# Editing a minibinder against a Bacteroides discoidin domain

The target, a discoidin domain-containing protein from Bacteroides thetaiotaomicron (possibly just one domain of it): MPFWLTVDLKTVKTLTGIQTRHWGAGYAPTKVEIFTSEDGEKWVSIGQWTTKGGTQTITFEESVKTRYLKYQMITVPGRVDITRFYIYSWE

The starting minibinder, 87 residues long: QRTIVPNVDIILNIPIDGLIYSFFFRPIRVRGNRVTYEVLIKDSTDKNYIPVGRVTLRYSLDDDDDEPPRVLRVLYKGRLFTLEFNN

Modelled complex:
Amino acid sequence: MPFWLTVDLKTVKTLTGIQTRHWGAGYAPTKVEIFTSEDGEKWVSIGQWTTKGGTQTITFEESVKTRYLKYQMITVPGRVDITRFYIYSWE
Amino acid sequence: QRTIVPNVDIILNIPIDGLIYSFFFRPIRVRGNRVTYEVLIKDSTDKNYIPVGRVTLRYSLDDDDDEPPRVLRVLYKGRLFTLEFNN
């Protein structure tokens, strides 16, 4: 069962995407799901993406306004890491 | 114009053997493109986080930044966690 990240942005922000980095293909998910939340407890999916190792930018089809974000790995190899997790905001 | 959001709380949640271990990365200082995080841990049987270290990370859009990795080793309830941080 892979790990997941939750993020509190402290205020509502308009987000456009994320950048993730994994050490390589053998350490990276191949599918992820991203969720948003207004209270950090009830989560709403904004989509799933096919992913790969290395540095990857996920650009949301539409920007989202949210305070909380969850990054969930769905399909993983036996071992995964994450070495970068950047969140992009519109401004 | 899009920007990186640097001053956010991050919780890393790791399910092991029916428990969830949570590492809380709390920003305590922002200086230029560097953020210092206090790192805390708990598991799903506890309500409170325990501080276990600090790490300073640099935000860079350059994929070929060649900084050496930083490592934080955490012993928690007899289990050793190794957190490795790269650019």

At the outset, the binder's first strand pairs backbone to backbone with the target's Trp4, Thr6 and Asp8. Its N-terminal loop follows a second stretch of the target, from Tyr86 to Glu91, and another loop, binder residues 59 to 61, meets the target's Tyr86 and Tyr88.

All structures and effects on binding described here come from prediction, with nothing measured. Each design is made from the best so far, called the parent, and compared with it. Edits carry forward only when a design becomes the new parent.

## 1. V5Q/P15M

V5Q/P15M is strongly disfavored by the calculation. The binder's Val5 nestles against the target's Lys13, Ile87 and Ser89 and shares a backbone hydrogen bond with Ile87, whereas Gln only grazes Ile87. Binder Pro15 rests on the target's Met1, Pro2 and Trp4, of which Met keeps just Pro2. Both compact, nonpolar side chains give way to long, flexible ones, and either loss could be responsible.

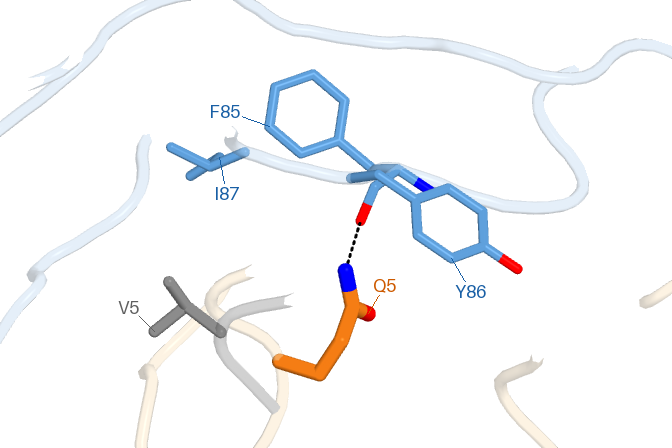
V5Q near the target's Phe85, Tyr86 and Ile87, with the old binder laid onto the new pose (old side chain gray, new one orange, target residues blue). Throughout, dashed lines are the polar contacts of just the one model drawn; the text goes by what most predictions agree on, which may be fewer bonds.

## 2. I11L/L12F

With I11L/L12F, computed binding goes down. Binder position 11 keeps its backbone bond to the target's Thr6, while Phe12 holds on to the target's Leu5 but trades Phe3 for Ile82. Further along, the binder's Asn13 loses a hydrogen bond to the target's Trp4, and Pro15 leaves Pro2 and Trp4. The bulkier ring may be unsettling this end of the strand.

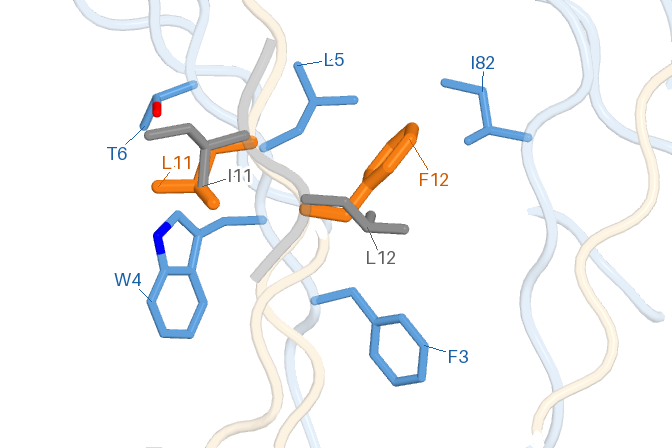
L12F and I11L with the target's Phe3, Trp4, Leu5, Thr6 and Ile82.

## 3. D9S/I11M

The modelled interaction gets weaker with D9S/I11M. Binder Asp9 lies against the target's Lys10 and forms a salt bridge with it, despite the like charge of the target's Asp8 nearby. Ser removes that repulsion but offers Lys10 only a hydrogen bond. Both edited positions keep their backbone bonds, yet the binder's Asn13 and Pro15 again loosen their hold on the target's Trp4.

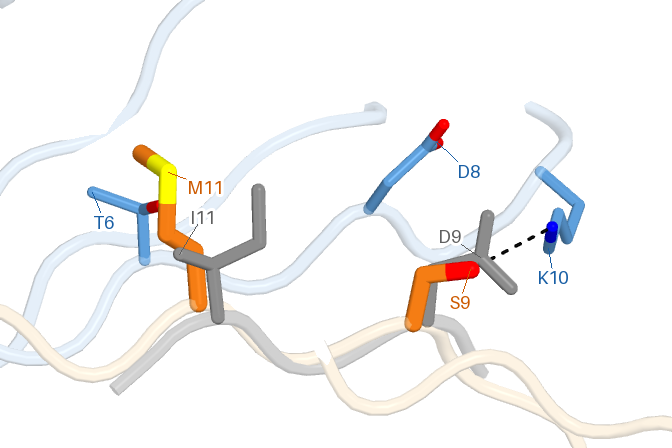
D9S and I11M beside the target's Thr6, Asp8 and Lys10.

## 4. T3K/L61E

T3K/L61E is predicted to be advantageous and becomes the parent. Binder Lys3 preserves the backbone bond to the target's Ser89, and its long, positive side chain reaches the target's Glu91 to form a salt bridge. Binder Glu61 gives up the contact Leu makes with the target's Tyr88. The new charge pair is a plausible source of the gain, though neither edit is tested alone.

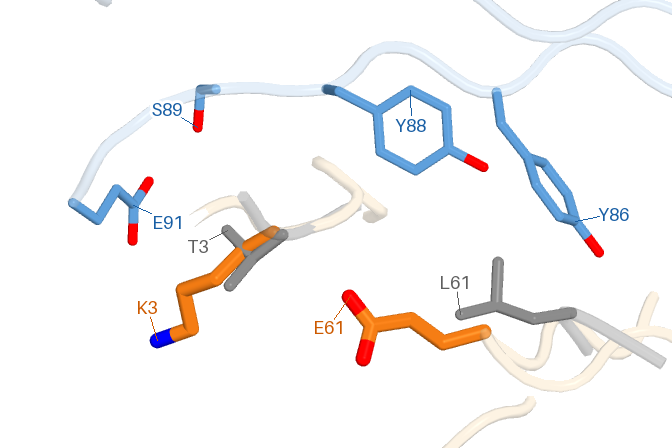
T3K and L61E with the target's Tyr86, Tyr88, Ser89 and Glu91.

## 5. D9Y/I11V

D9Y/I11V is predicted to be tolerated, without improving on the parent. Binder Tyr9 cannot form a salt bridge, but it still lies against the target's Lys10 and brings no negative charge near Asp8. Binder Val11 maintains the backbone bond to the target's Thr6. The salt bridge therefore seems dispensable in this combination, perhaps because an aromatic ring suits the lysine's hydrocarbon stem.

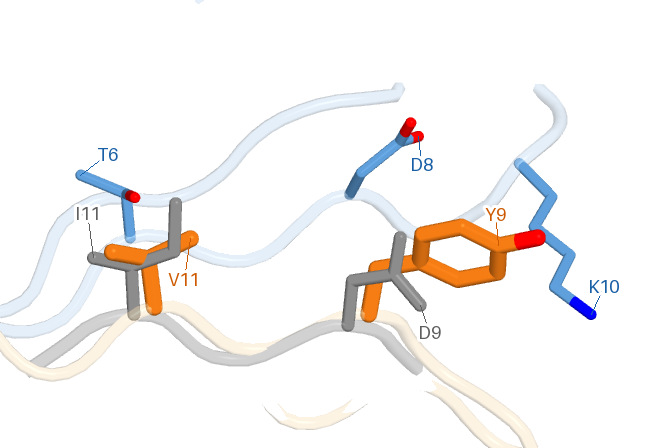
D9Y and I11V next to the target's Thr6, Asp8 and Lys10.

## 6. P27S

The single edit P27S is favored by the calculation and carries forward. Pro27, in the binder's second strand, has no lasting contact with the target, and Ser only brushes the target's Lys10, too little to explain the gain. Proline lacks the backbone NH that strands use for pairing, so replacing it may help the binder's own sheet.

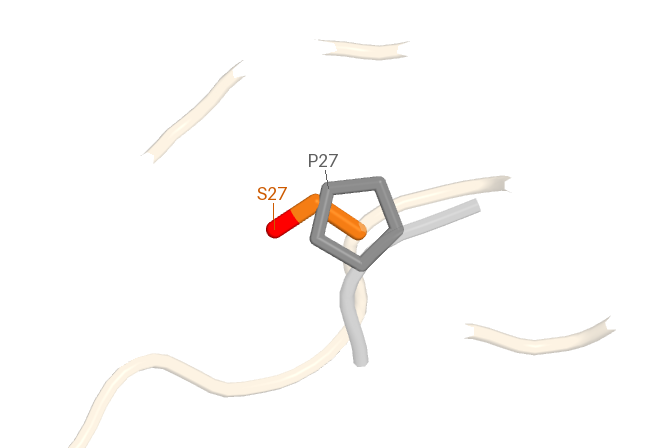
P27S, with no target residue close enough to be drawn.

## 7. R2P/I11T

Computed binding goes up with R2P/I11T, making this the new parent. Binder Arg2 leans on the target's Tyr88, whereas Pro settles against Thr16 and Trp90. Proline rings often stack well on tryptophan and also stiffen a loop, which may contribute. Binder Thr11 keeps the backbone bond to the target's Thr6.

Elsewhere, contact with the target's Phe3 passes from binder Ile14 to Leu12, and binder Gln1 loses its backbone bond to the target's Glu91.

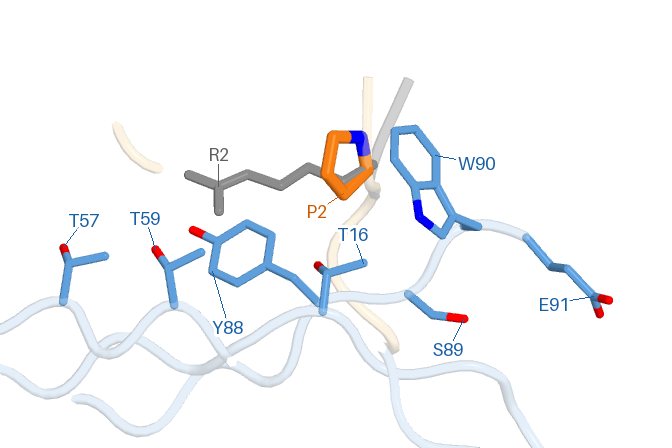
R2P among target residues including Thr16, Tyr88, Ser89, Trp90 and Glu91.

## 8. V8Q/D63P

V8Q/D63P is less likely to bind, by the model. Binder Gln8 covers the target's Val7 and Leu9, as Val does. In this parent, binder Asp63 forms salt bridges with the target's Arg21 and Arg84, and Pro abolishes them. Binder Glu61 also loses a hydrogen bond it has acquired with the target's Tyr88, while binder Val5 shifts from Ser89 to Leu9. The missing charge is the likelier cost.

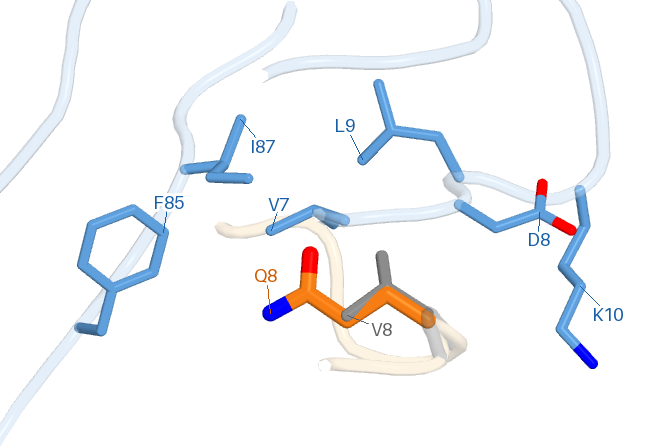
V8Q near the target's Val7, Asp8, Leu9, Lys10, Phe85 and Ile87.

## 9. R58Q/Y59F

R58Q/Y59F leaves computed binding about level, so the parent stays. Binder position 58 only skims the target's Tyr86, whether as Arg or Gln. Binder Phe59 meets that same tyrosine much as Tyr59 does, suggesting that the ring makes this contact without needing the hydroxyl.

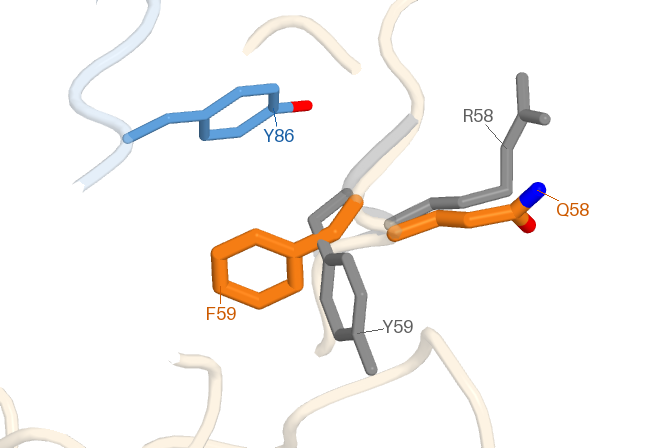
Y59F and R58Q beside the target's Tyr86.

## 10. P2F/P15F

The modelled interaction becomes much weaker with P2F/P15F. Binder Phe2 leaves the target's Trp90 and only grazes Thr16, Tyr88 and Ser89. Binder Phe15 adds a backbone bond to the target's Pro2 but abandons Met1, Phe3 and Trp4. Other hydrogen bonds to the target's Trp4 and Tyr88 disappear, and a restored salt bridge from binder Lys3 to Glu91 does not compensate. Shape seems to count for more than hydrophobic bulk.

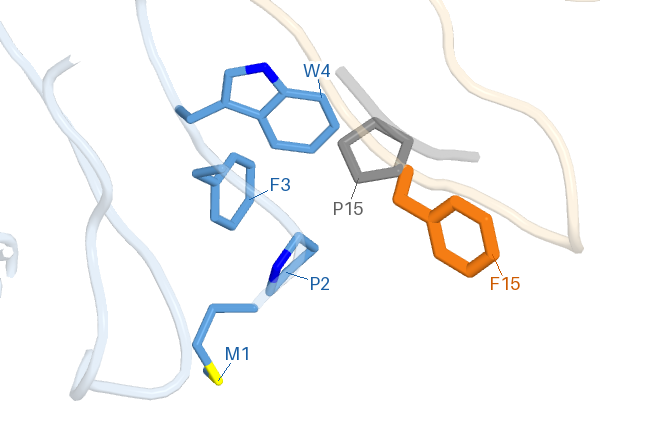
P15F with the target's Met1, Pro2, Phe3 and Trp4.

## 11. I14T/I20A

I14T/I20A is predicted to be damaging. Binder position 14 has only a faint contact with the target's Phe3 before and after. Binder Ile20, however, helps cover the target's Trp4, and Ala is too short to reach it. Binder Asn13 also loses its hydrogen bond to that residue's backbone. Despite new contacts with the target's Leu5 and Arg84, uncovering the tryptophan may be costly.

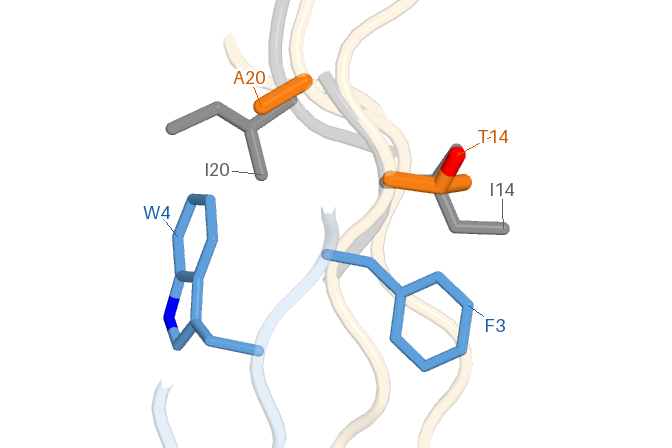
I14T and I20A by the target's Phe3 and Trp4.

## 12. P6K

The calculation is essentially indifferent to P6K, and the edit is not kept. Neither Pro nor Lys at this binder loop position makes lasting contact with the target, consistent with a side chain that is free to vary.

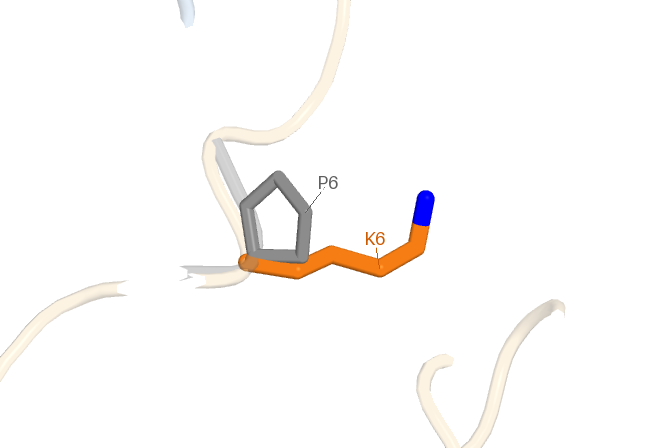
P6K, with no target residue near enough to appear.

## 13. V5L/T11N

Computed binding falls with V5L/T11N. Binder Leu5 retains the backbone bond to the target's Ile87 and still touches Lys13 and Ser89, but no longer fits against Ile87 itself. Binder Asn11 keeps the bond to the target's Thr6, while binder Asp63 loses its salt bridge to Arg84. Gln5 also loses the Ile87 fit in design 1, hinting that valine's short, branched shape suits this spot.

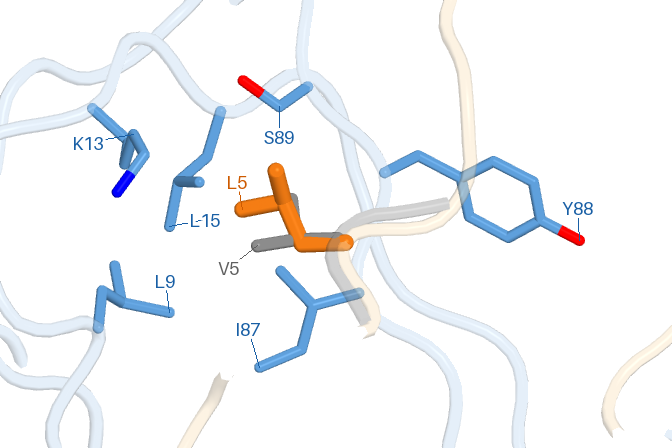
V5L among the target's Leu9, Lys13, Leu15, Ile87, Tyr88 and Ser89.

## 14. T11Q

T11Q is predicted to be tolerated but brings no gain, so the binder keeps Thr11. Like every residue tried here, Gln bonds to the target's Thr6 through its backbone. This isolated edit suggests some freedom in the side chain, although it cannot clear the other position 11 edits of a part in their outcomes.

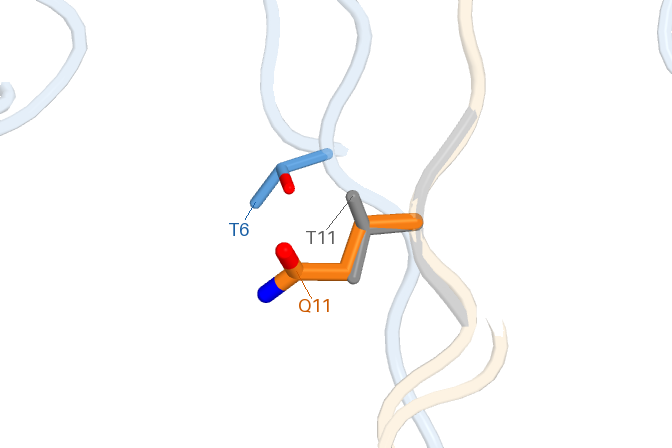
T11Q opposite the target's Thr6.

## 15. K3L/D9E

K3L/D9E is far less likely to bind, by the model. Binder Leu3 moves its backbone bond from the target's Ser89 to Ile87 and lies against Lys13 and Ser89, where binder Val5 sits in the parent. The loop appears to slip out of register: binder Pro2 leaves the target's Thr16 and Trp90 for Tyr88, which binder Ile4 vacates. Binder Glu9 keeps the salt bridge to the target's Lys10, though not the snug fit, so the slippage looks like the larger problem.

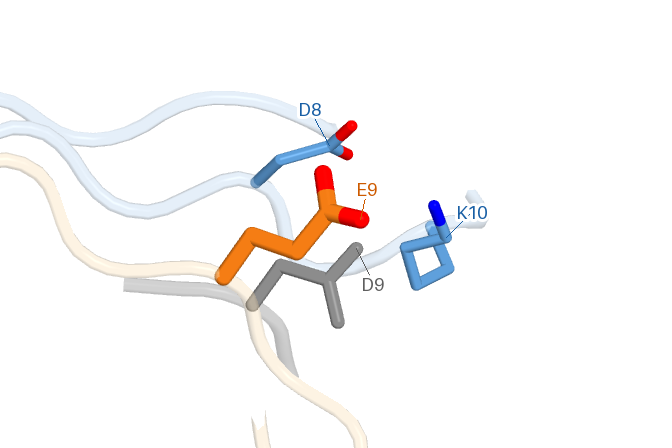
D9E beside the target's Asp8 and Lys10.

## 16. P2V/P15L

P2V/P15L is predicted to be severely damaging. Binder Val2 exchanges the target's Thr16 and Trp90 for Tyr88. Binder Leu15, like Phe earlier, gains a backbone bond to the target's Pro2 while losing Met1, Phe3 and Trp4. The binder's Ser60 and Glu61 also lose hydrogen bonds to the target's Arg84 and Tyr88. These aliphatic residues seem no better at standing in for the prolines than aromatic ones.

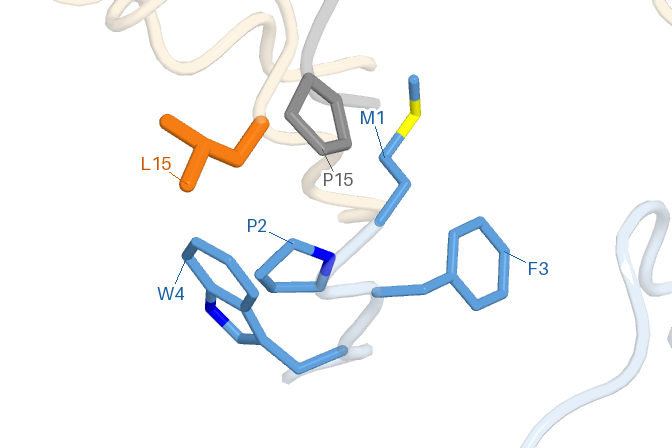
P15L against the target's Met1, Pro2, Phe3 and Trp4.

## 17. P2L/R58K

With P2L/R58K, computed binding drops sharply. Binder Leu2 also deserts the target's Thr16 and Trp90 for Tyr88, and the same hydrogen bonds from binder Ser60 and Glu61 vanish, although binder Gln1 regains its bond to the target's Glu91. Binder Lys58 loses only a faint touch on the target's Tyr86. With the binder's Pro15 intact this time, the case for Pro2 mattering in itself grows.

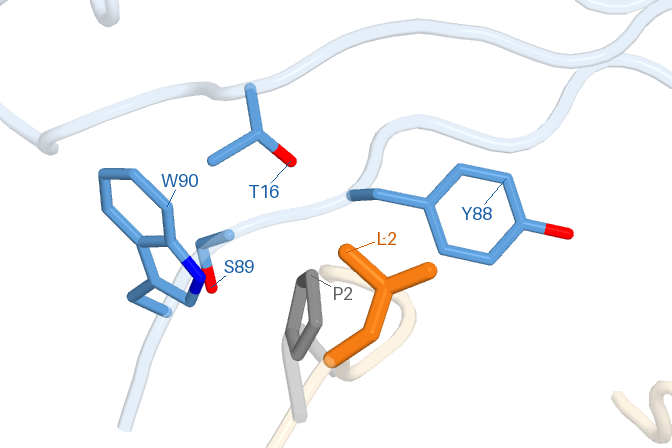
P2L with the target's Thr16, Tyr88, Ser89 and Trp90.

## 18. K3P/I10L

The calculation disfavors K3P/I10L. Proline has no backbone NH to donate, and binder position 3 loses its bond to the target's Ser89, merely brushing Tyr88. The neighboring binder Pro2 comes away from the target's Thr16 and Trp90. Binder Leu10 makes firmer contact with the target's Val7 than Ile does, but this apparently cannot offset the detached loop.

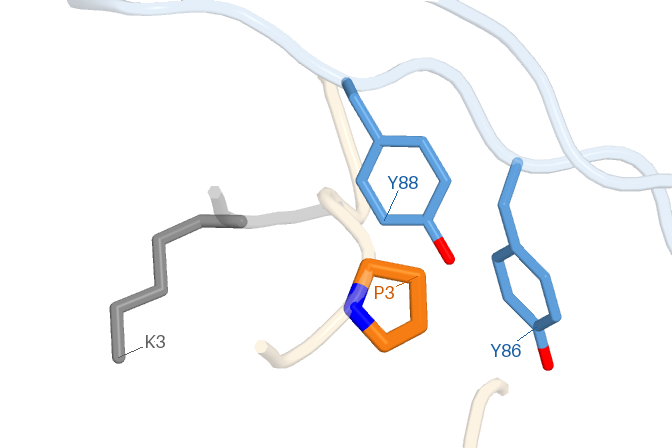
K3P near the target's Tyr86 and Tyr88, with the old binder laid onto the new pose.

## 19. P6K/V8Q

The modelled interaction gets stronger with P6K/V8Q, and both edits are kept. Binder Lys6 has no lasting target contact. Binder Gln8 stays on the target's Val7 but releases Leu9, which binder Val5 takes up in exchange for Ser89. These small shifts do not clearly explain the gain.

P6K alone is neutral on the same parent, so the benefit may come from V8Q or from the pairing. The result also points toward D63P as the liability in design 8.

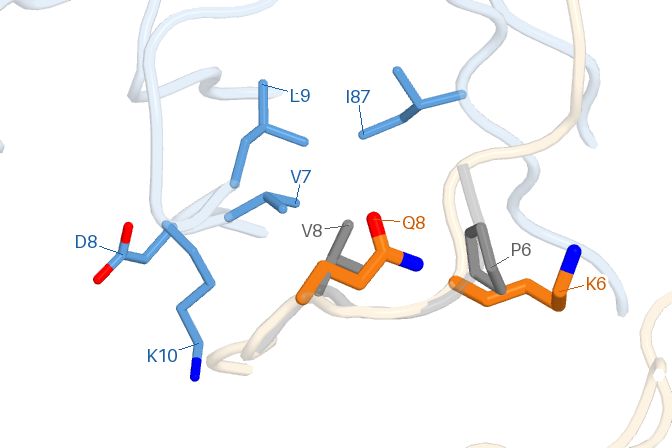
V8Q and P6K with the target's Val7, Asp8, Leu9, Lys10 and Ile87.

## What the target wants from a binder

The best design overall is design 19: QPKIVKNQDITLNIPIDGLIYSFFFRSIRVRGNRVTYEVLIKDSTDKNYIPVGRVTLRYSEDDDDDEPPRVLRVLYKGRLFTLEFNN

It carries R2P, T3K, P6K, V8Q, I11T, P27S and L61E. Its predicted binding is far better than that of the starting design, and its interface is modelled with confidence.

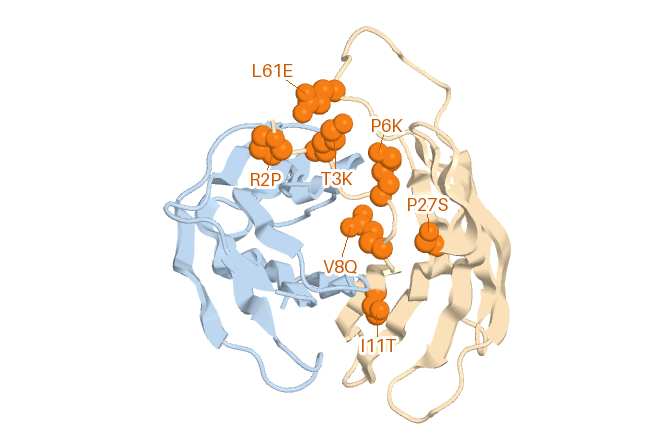
The whole final complex, with the target pale blue, the binder pale orange and side chains that differ from the start as orange spheres.

The predictions favor a binder that pairs its backbone with two stretches of the target. Binder positions 9, 11 and 13 bond to the target's Asp8, Thr6 and Trp4, and positions 3 and 5 to Ser89 and Ile87.

Around that framework, they favor compact, nonpolar side chains, although most of the evidence comes from paired edits. The binder's Pro2 fits the target's Thr16 and Trp90, Val5 fits Ile87, and Leu12 fits Phe3 and Leu5. Binder Pro15 and Ile20 together cover the target's Trp4, and an aromatic ring at binder position 59 meets Tyr86.

Among polar residues, the calculation favors keeping binder Asp63 opposite the target's Arg21 and Arg84, along with Lys3, Gln8, Ser27 and Glu61 in the binder. Binder position 9 appears to need a side chain that lies along the target's Lys10, as Asp and Tyr do, while positions 6 and 11 allow some variety.

The predictions argue against replacing the binder's Pro2 or Pro15, enlarging Val5 or Leu12, shrinking Ile20, and putting Leu or Pro at position 3, where the loop can slip or lose its backbone bond.